# An antibody Fv against an Alba-like protein

The target was the DNA/RNA-binding protein Alba-like domain-containing protein from Nitrososphaerota.

Target sequence (residues named without a prefix): MEETKQIAQHPPYTYFVRNDPIMPAALDVFTILNKHGKTILLAKGLNIPAAVAIANIIVEKMLHNSCKTDYIKLDSENEFGKRMISTIEISISKN

Starting Fv (chains H: and L:, each numbered sequentially): VH: QITLKESGPTLVKPTQTLTLTCTVSGFSLTSSLVHWIRQPPGKALEWLGVILPNDFTAYNAAFMSRLTITKDNSKNQVVLTMNNMDPVDTATYYCARRDLDGTPLDYWGQGTLVTVSS VL: DIQMTQSPSSLSASVGDRVTITCKASQDIYDDVAWYQQKPGKAPKLLIYDATSRYTGVPDRFSGSGYGTDFTFTISSLQPEDIATYFCQQTLRTPLTFGQGTKLEIK

Modelled complex:
């Protein structure tokens, strides 16, 4: 059986945290978790506090006792021709 | 059998506040999401917002300054409140269920037409 | 916001015809699309979700396909009771958004 595969640039369970209101973003993450069983929140710089807030809302409120944080990865990167920027990766999975 | 039914006034004057009640049966508001969606005559459906089992809400930014969704789990009721109504808000208003299993809006109410006019 | 652009806006076909309706998302939504049937004066009914999954009780003649931005809804052999407006919805991001609909009529 031959499958024609669309090349995806990001896995469907990845959520890039931007400058969006926290509750709509949390609902979007909640939807990903319910469909895929896992999600990875990615954030840079000024968006890092929002990523932490979203993760806490998911784990402590929306899916309390029904999901867990798998890991939190802190790193940094050089933007081309610019300053270092902090990054965070938060992995959450359903129990 | 799962049902949702919208109730409330069908005629509202401009600037007044609309209150609609969605009464549900056959499922618990502690286990499903309830969305509010409207359909202006001859136009596409517009998502208004949602309330989750734990009472968290999310709203469409276009309406969030005028919109509140609340619920009473013991009465099986979800309530939409929309302030400062305008003739452009004339639409059929629906409540719809989303289960926690990832299936989208699988059960809808019959809808209620709300007309906003002098 | 993710825009859902549906085509055609209306369609006439004969009983037994294969009917195809398309929906294009303004950004990658993976397979996060649902298709609904709405008859005049009635609430929408869910037919297809996750691009290809048929909802419980939906006849086999209804199907969906696509991934990314381009999605197709198909009725393999049109029946008289299929007269309705059909529309897509992206289920990936709030605000949830809907296509403008395709009105299907029988010739």
């Amino acid at each position: 059986m031959e499958e024609t595969k669309q090349i995806a640039q990001h896995p469907p369970y990845t959520y890039f945290v931007r400058n969006d209101p926290i509750m709509p973003a949390a609902l979007d993450v909640f939807t990903i978790l319910n469909k895929h069983g896992k999600t990875i929140l990615l954030a840079k710089g000024l968006n890092i506090p929002a990523a932490v807030a979203i993760a806490n809302i998911i784990v402590e409120k929306m899916l309390h006792n029904s999901c867990k944080t798998d890991y939190i990865k802190l790193d940094s990167e050089n933007e081309f021709g610019k300053r270092m920027i902090s990054t965070i990766e938060i992995s959450i999975s359903k129990n | 059998q799962i049902t949702l039914k919208e109730s409330g006034p069908t005629l509202v004057k401009p600037t007044q506040t609309l209150t609609l009640t969605c009464t549900v049966s056959g499922f618990s508001l502690t286990s499903s999401l309830v969305h509010w969606i409207r359909q202006p005559p001859g136009k596409a459906l517009e998502w208004l917002g949602v309330i989750l089992p734990n009472d968290f809400t999310a709203y469409n930014a276009a309406f969030m300054s005028r919109l509140t969704i609340t619920k009473d789990n013991s009465k099986n009721q979800v309530v939409l409140t929309m302030n400062n109504m305008d003739p452009v808000d004339t639409a059929t208003y629906y409540c719809a269920r989303r289960d926690l299993d990832g299936t989208p809006l699988d059960y809808w109410g019959q809808g209620t037409l709300v007309t906003v006019s002098s | 916001d993710i825009q859902m652009t549906q085509s055609p806006s209306s369609l006439s076909a004969s009983v037994g015809d294969r009917v195809t309706i398309t929906c294009k998302a303004s950004q990658d939504i993976y397979d996060d699309v649902a298709w609904y049937q709405q008859k005049p004066g009635k609430a929408p009914k869910l037919l297809i979700y996750d691009a290809t999954s048929r909802y419980t009780g939906v006849p086999d003649r209804f199907s969906g396909s696509g991934y990314g931005t381009d999605f197709t809804f198909t009725i393999s052999s049109l029946q008289p009771e299929d007269i309705a407006t059909y529309f897509c919805q992206q289920t990936l991001r709030t605000p949830l958004t809907f296509g403008q609909g395709t009105k299907l009529e029988i010739k």

All structures and binding outcomes here were predicted by computation, not measured.

## The light-chain loops and CDR-H2

The first design was L:D31W/L:R93N. L:D31 had formed a salt bridge with target K35, while L:R93 lay against Y15, near the like-charged R18. The pair was likely a large setback relative to the starting baseline. No reliable binding arrangement emerged, so the lost salt bridge was only a possible cause.

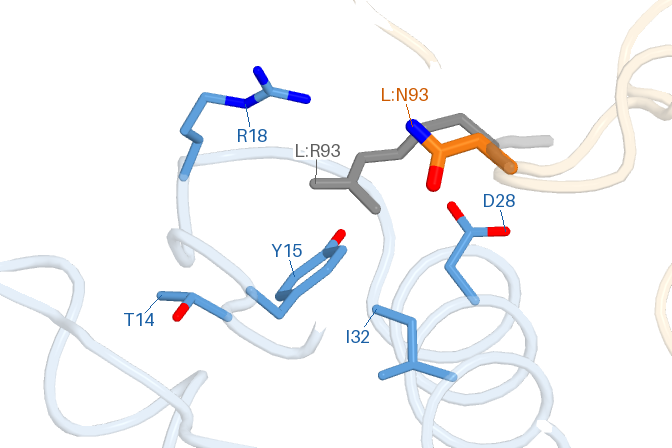
L:R93N near target Y15, R18 and D28, with the old side chain gray, the new one orange and target residues blue. The close-ups each come from a single predicted structure, whose polar contacts are dashed; the text counts only contacts that most of the models share.

In H:N54I/L:Y30W, the original asparagine had hydrogen-bonded to the target's K61 backbone, and the tyrosine had rested on P12. Predicted affinity came out about even with the baseline. H:I54 met M62, while L:W30 covered I7, P11 and P12 and bonded to the H10 backbone. These gains may have merely offset the lost bond.

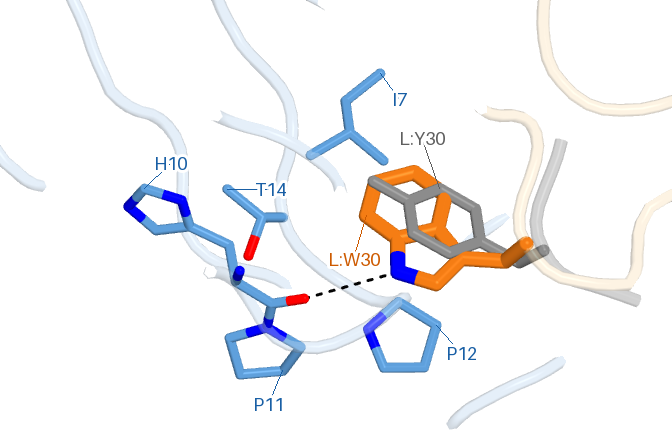
L:Y30W beside target I7, H10, P11 and P12.

H:L52F/L:Y55F changed a leucine touching target F30 and M62 and a tyrosine with no lasting contact. This design was predicted to perform better and became the baseline. H:F52 additionally reached L27, H:R98 gained a hydrogen bond to T31, and L:F55 stayed off the target. The ring may have suited this hydrophobic patch, though neither mutation was tested alone.

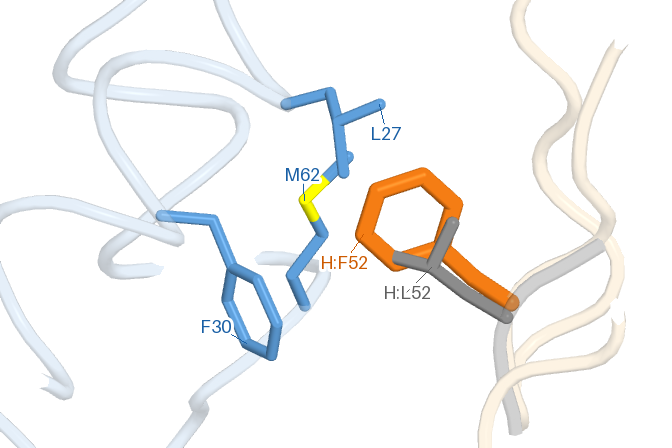
H:L52F among target L27, F30 and M62.

## Along the target helix from M23 to K35

H:A58Y/H:R98K replaced an alanine lying against target M23 and P24 and the arginine bonded to T31. The modelled hold was far looser than the baseline's, and the Fv could not be placed with confidence. Tyrosine may have crowded the helix, and lysine may have missed arginine's bond.

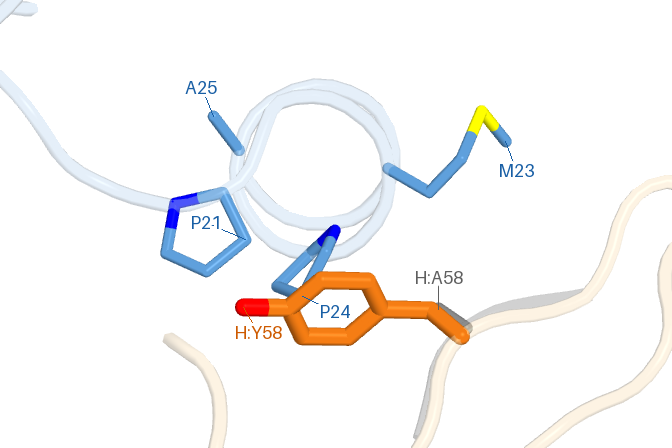
H:A58Y overlaid on the baseline pose, near target P21, M23 and P24.

Next came L:D50E/L:T94L. L:D50 had paired with target K35, while L:T94 touched L27 and hydrogen-bonded to D28 and the P24 backbone. The combination was likely a major setback. No dependable complex was available to explain it, but leucine lacked threonine's hydroxyl, and the longer glutamate could have misplaced its charge.

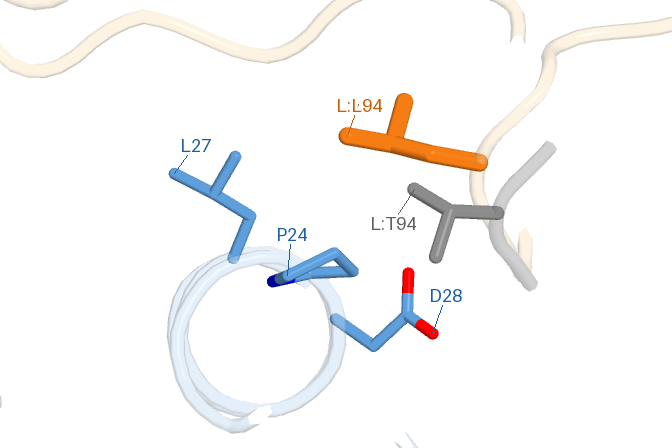
L:T94L beside target P24, L27 and D28.

H:G102T/L:T94F altered the same threonine and a glycine that grazed target N34. Computed affinity came out far behind the baseline. The Fv shifted, and L:F94 kept its L27 contact and backbone bond to D28 but lost the side-chain hydrogen bonds. This again suggested a need for a small hydroxyl-bearing residue, although H:T102 could have contributed.

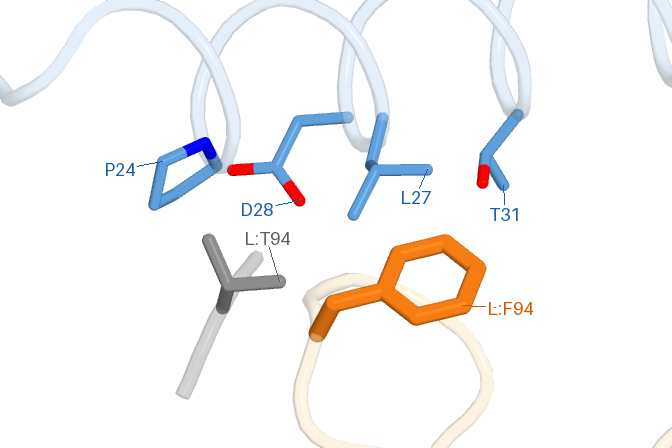
L:T94F near target P24, L27, D28 and T31.

H:R98K/L:D32P changed the arginine at target T31 and an aspartate salt-bridged to K35. The design performed worse than the baseline in the predictions. Both new residues only brushed the target, so either lost polar interaction could have been responsible, as could proline's constraint on the loop.

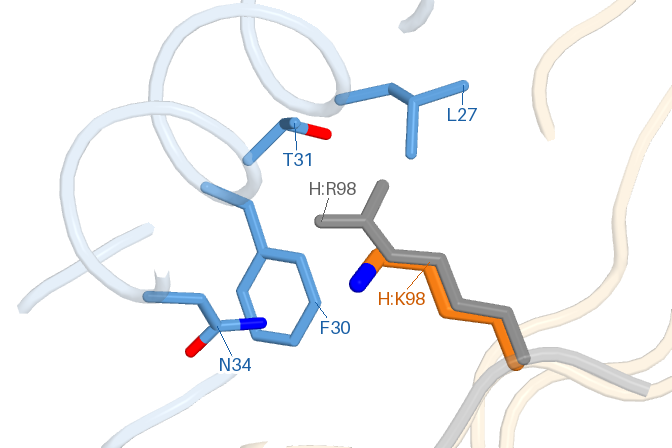
H:R98K facing target F30, T31 and N34.

H:F52A/H:T57K removed the ring lying on target L27, F30 and M62 and replaced a threonine skimming M23. The predicted hold was neither firmer nor looser than the baseline's. Both new residues made little contact, but the Fv moved, bringing H:L100 against N34 and letting L:R93 bond to the F16 backbone. That adjustment may have compensated for the ring.

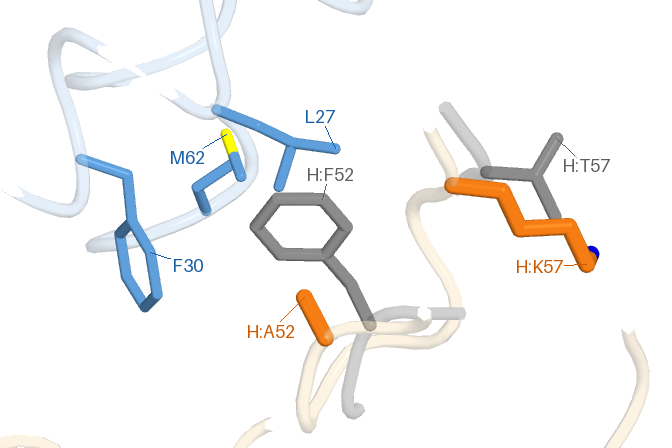
H:F52A/H:T57K with target L27, F30 and M62.

## CDR-H3 and the surface around target F30

In H:L100F/H:D101Y, the leucine had touched target F30 and bonded through its backbone to N34, while the aspartate had no regular partner. The pair was likely a large improvement and was carried forward. H:F100 kept those contacts and added L63, whereas H:Y101 only grazed N34, S66 and K94. Nearby, the H:G102 backbone bonded to N34 and H:T103 met T31. Broader hydrophobic coverage and a better-seated loop plausibly helped.

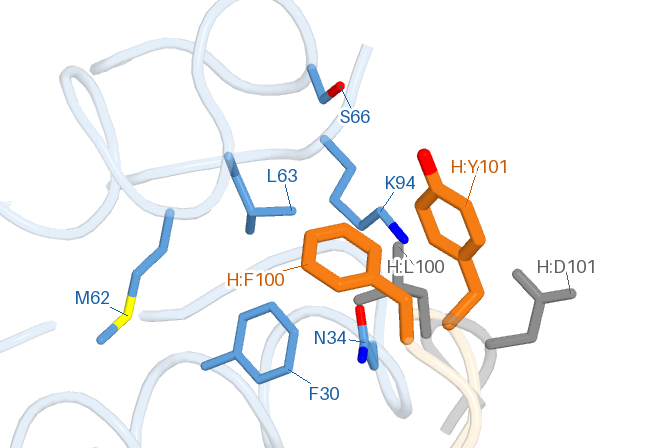
H:L100F/H:D101Y near target F30, N34, L63, S66 and K94.

H:Y59A/H:F100A trimmed a tyrosine at the edge of target P24 and the ring spanning F30 and L63. Predicted affinity came out behind the new baseline. H:A100 retained only the backbone bond to N34, suggesting that the ring's packing had been useful.

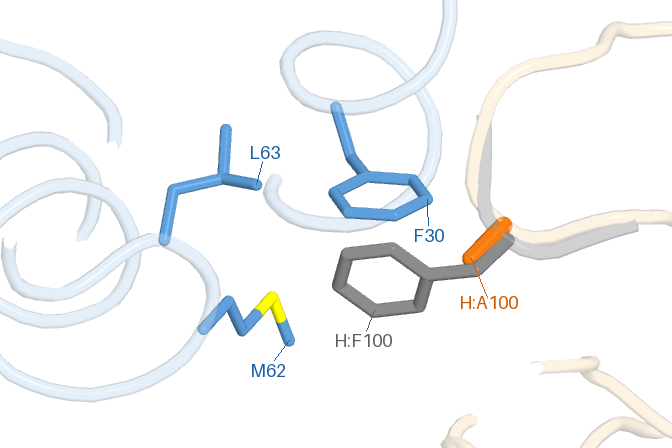
H:F100A beside target F30, M62 and L63.

H:L33V/H:Y59R shortened a leucine resting on target F30 and changed the same peripheral tyrosine. The design was predicted to perform far worse than the baseline. H:V33 lost F30, H:R59 still only grazed P24, and H:G102 and H:T103 let go of N34 and T31. Valine was perhaps too short, though the added charge could also have mattered.

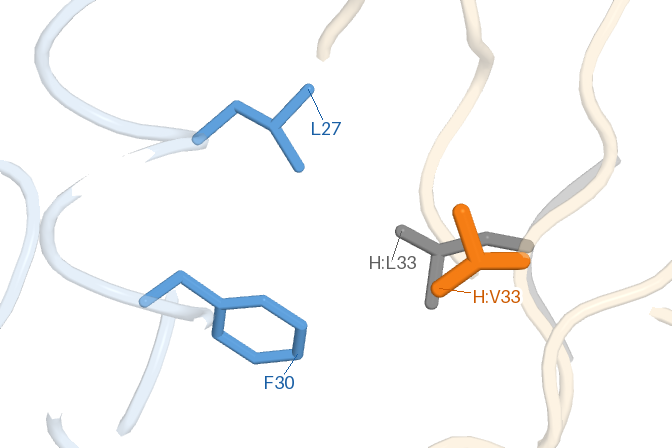
H:L33V near target L27 and F30.

## Around target L27, D28 and N34

H:Y101V/L:T94S replaced the tyrosine lightly touching target N34, S66 and K94 and the threonine bonded to P24 and D28. The computed hold was about as firm as the baseline's. L:S94 preserved the hydrogen bonds, supporting a role for the hydroxyl. H:V101 merely brushed N34, so a ring there seemed dispensable.

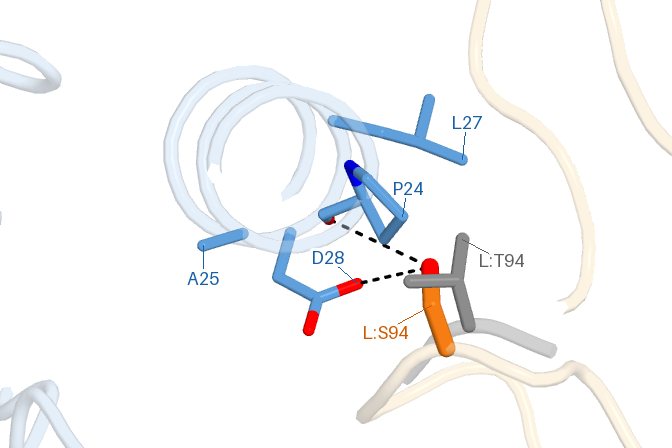
L:T94S beside target P24, L27 and D28.

H:V50M/H:G102N enlarged a valine in marginal contact with target L27 and the glycine whose backbone bonded to N34. This was likely a severe setback, leaving no trustworthy placement of the Fv. Either larger side chain might have crowded the interface.

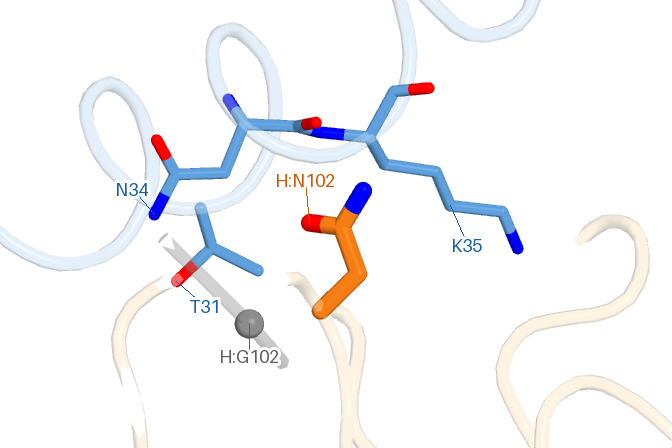
H:G102N overlaid on the baseline pose, near target T31, N34 and K35.

## The heavy-chain loops and CDR-L1

H:F56L/H:P104T changed a phenylalanine contacting target M23, I57, K61 and M62 and a proline without a stable target contact. Modelled affinity came out ahead, making this the baseline. H:L56 kept all but I57, H:N54 gained a bond to the K61 backbone, and H:T104 remained off the target. Leucine may have let CDR-H2 settle, or threonine may have acted indirectly through CDR-H3.

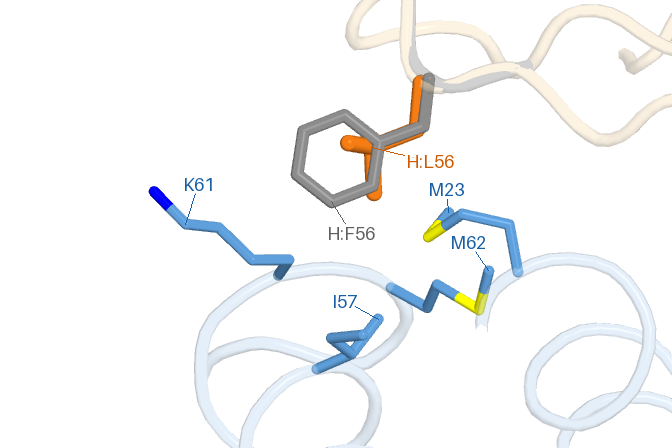
H:F56L among target M23, I57, K61 and M62.

H:G102N/L:Q27K paired the glycine bonded to target N34 with a glutamine lacking any persistent contact. Predicted performance was on par with the baseline. H:N102 kept the backbone bond, and L:K27 found no partner. This tolerance pointed to H:V50M as the likelier cause of the earlier setback, although the baseline had since changed.

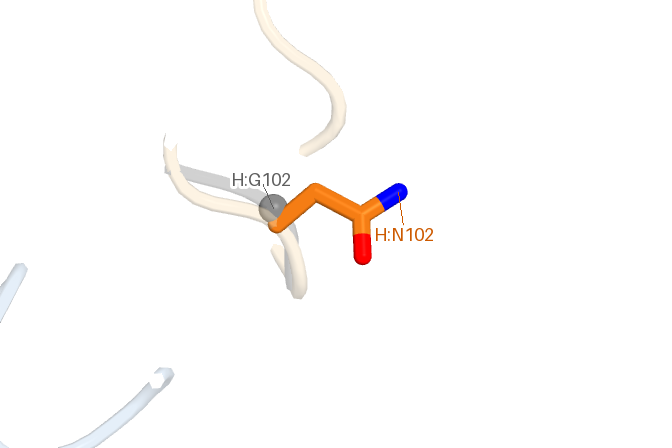
H:G102N, with no target residue near enough to be drawn.

H:H35F/H:F52V replaced a histidine just reaching target L27 and the ring on L27, F30 and M62. The expected hold was neither firmer nor looser than the baseline's. H:V52 lost steady contact, but H:F35 and H:V50 now pressed against L27, perhaps supplying equivalent packing from another direction.

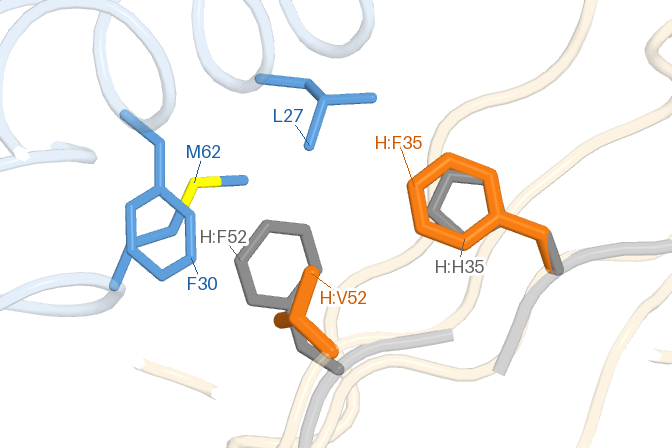
H:H35F/H:F52V with target L27, F30 and M62.

H:L56N/L:D31G changed the leucine on target M23, K61 and M62 and an aspartate paired with K35. The design was likely a large setback. H:N56 retained only M23, H:N54 lost its K61 bond, and L:G31 could form no salt bridge. Poorer hydrophobic packing and the missing charge may both have counted.

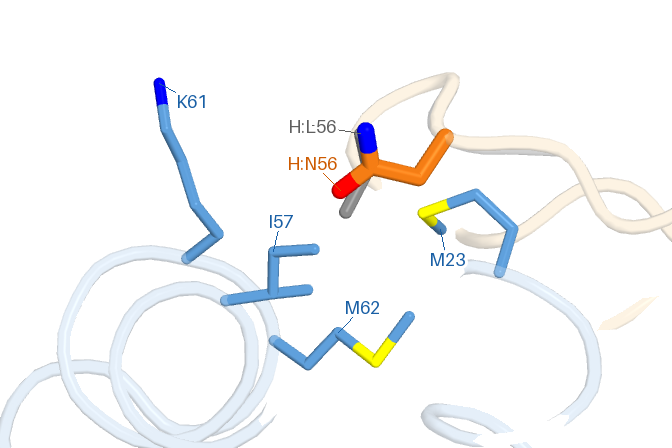
H:L56N near target M23, I57, K61 and M62.

## The interface as a whole

The best design carried H:L52F/H:F56L/H:L100F/H:D101Y/H:P104T/L:Y55F and was predicted, with a confidently modelled interface, to bind far better than the start.

Its sequence: VH: QITLKESGPTLVKPTQTLTLTCTVSGFSLTSSLVHWIRQPPGKALEWLGVIFPNDLTAYNAAFMSRLTITKDNSKNQVVLTMNNMDPVDTATYYCARRDFYGTTLDYWGQGTLVTVSS VL: DIQMTQSPSSLSASVGDRVTITCKASQDIYDDVAWYQQKPGKAPKLLIYDATSRFTGVPDRFSGSGYGTDFTFTISSLQPEDIATYFCQQTLRTPLTFGQGTKLEIK

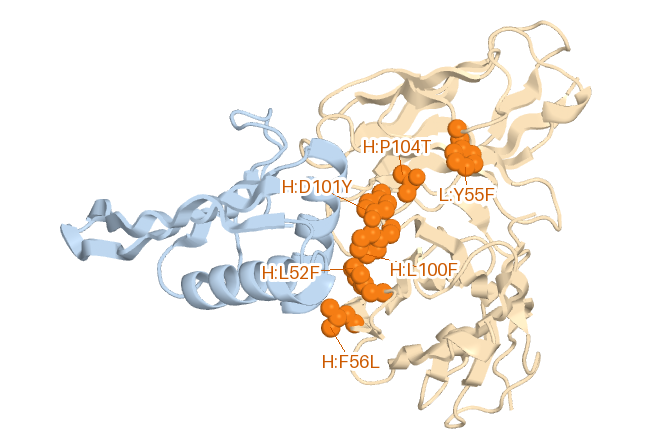
The whole final complex, with the target pale blue, the binder pale orange and side chains differing from the start as orange spheres.

Because mutations came in pairs, preferences at single positions remained inferences. The predictions favored hydrophobic coverage of target M23, L27, F30, M62 and L63, notably by leucine at H:33 and H:56 and phenylalanine at H:100. H:F52 fitted too, but was replaceable when other contacts formed.

On the polar side, they favored a small hydroxyl-bearing residue at L:94 for target P24 and D28, arginine at H:98 for T31, CDR-H3 backbone bonds to N34, and aspartates at L:31, L:32 and L:50 around K35. They disfavored designs that disturbed this acidic cluster, added bulk at L:94, H:50 or H:58, shortened H:33 or H:100, or made H:56 polar.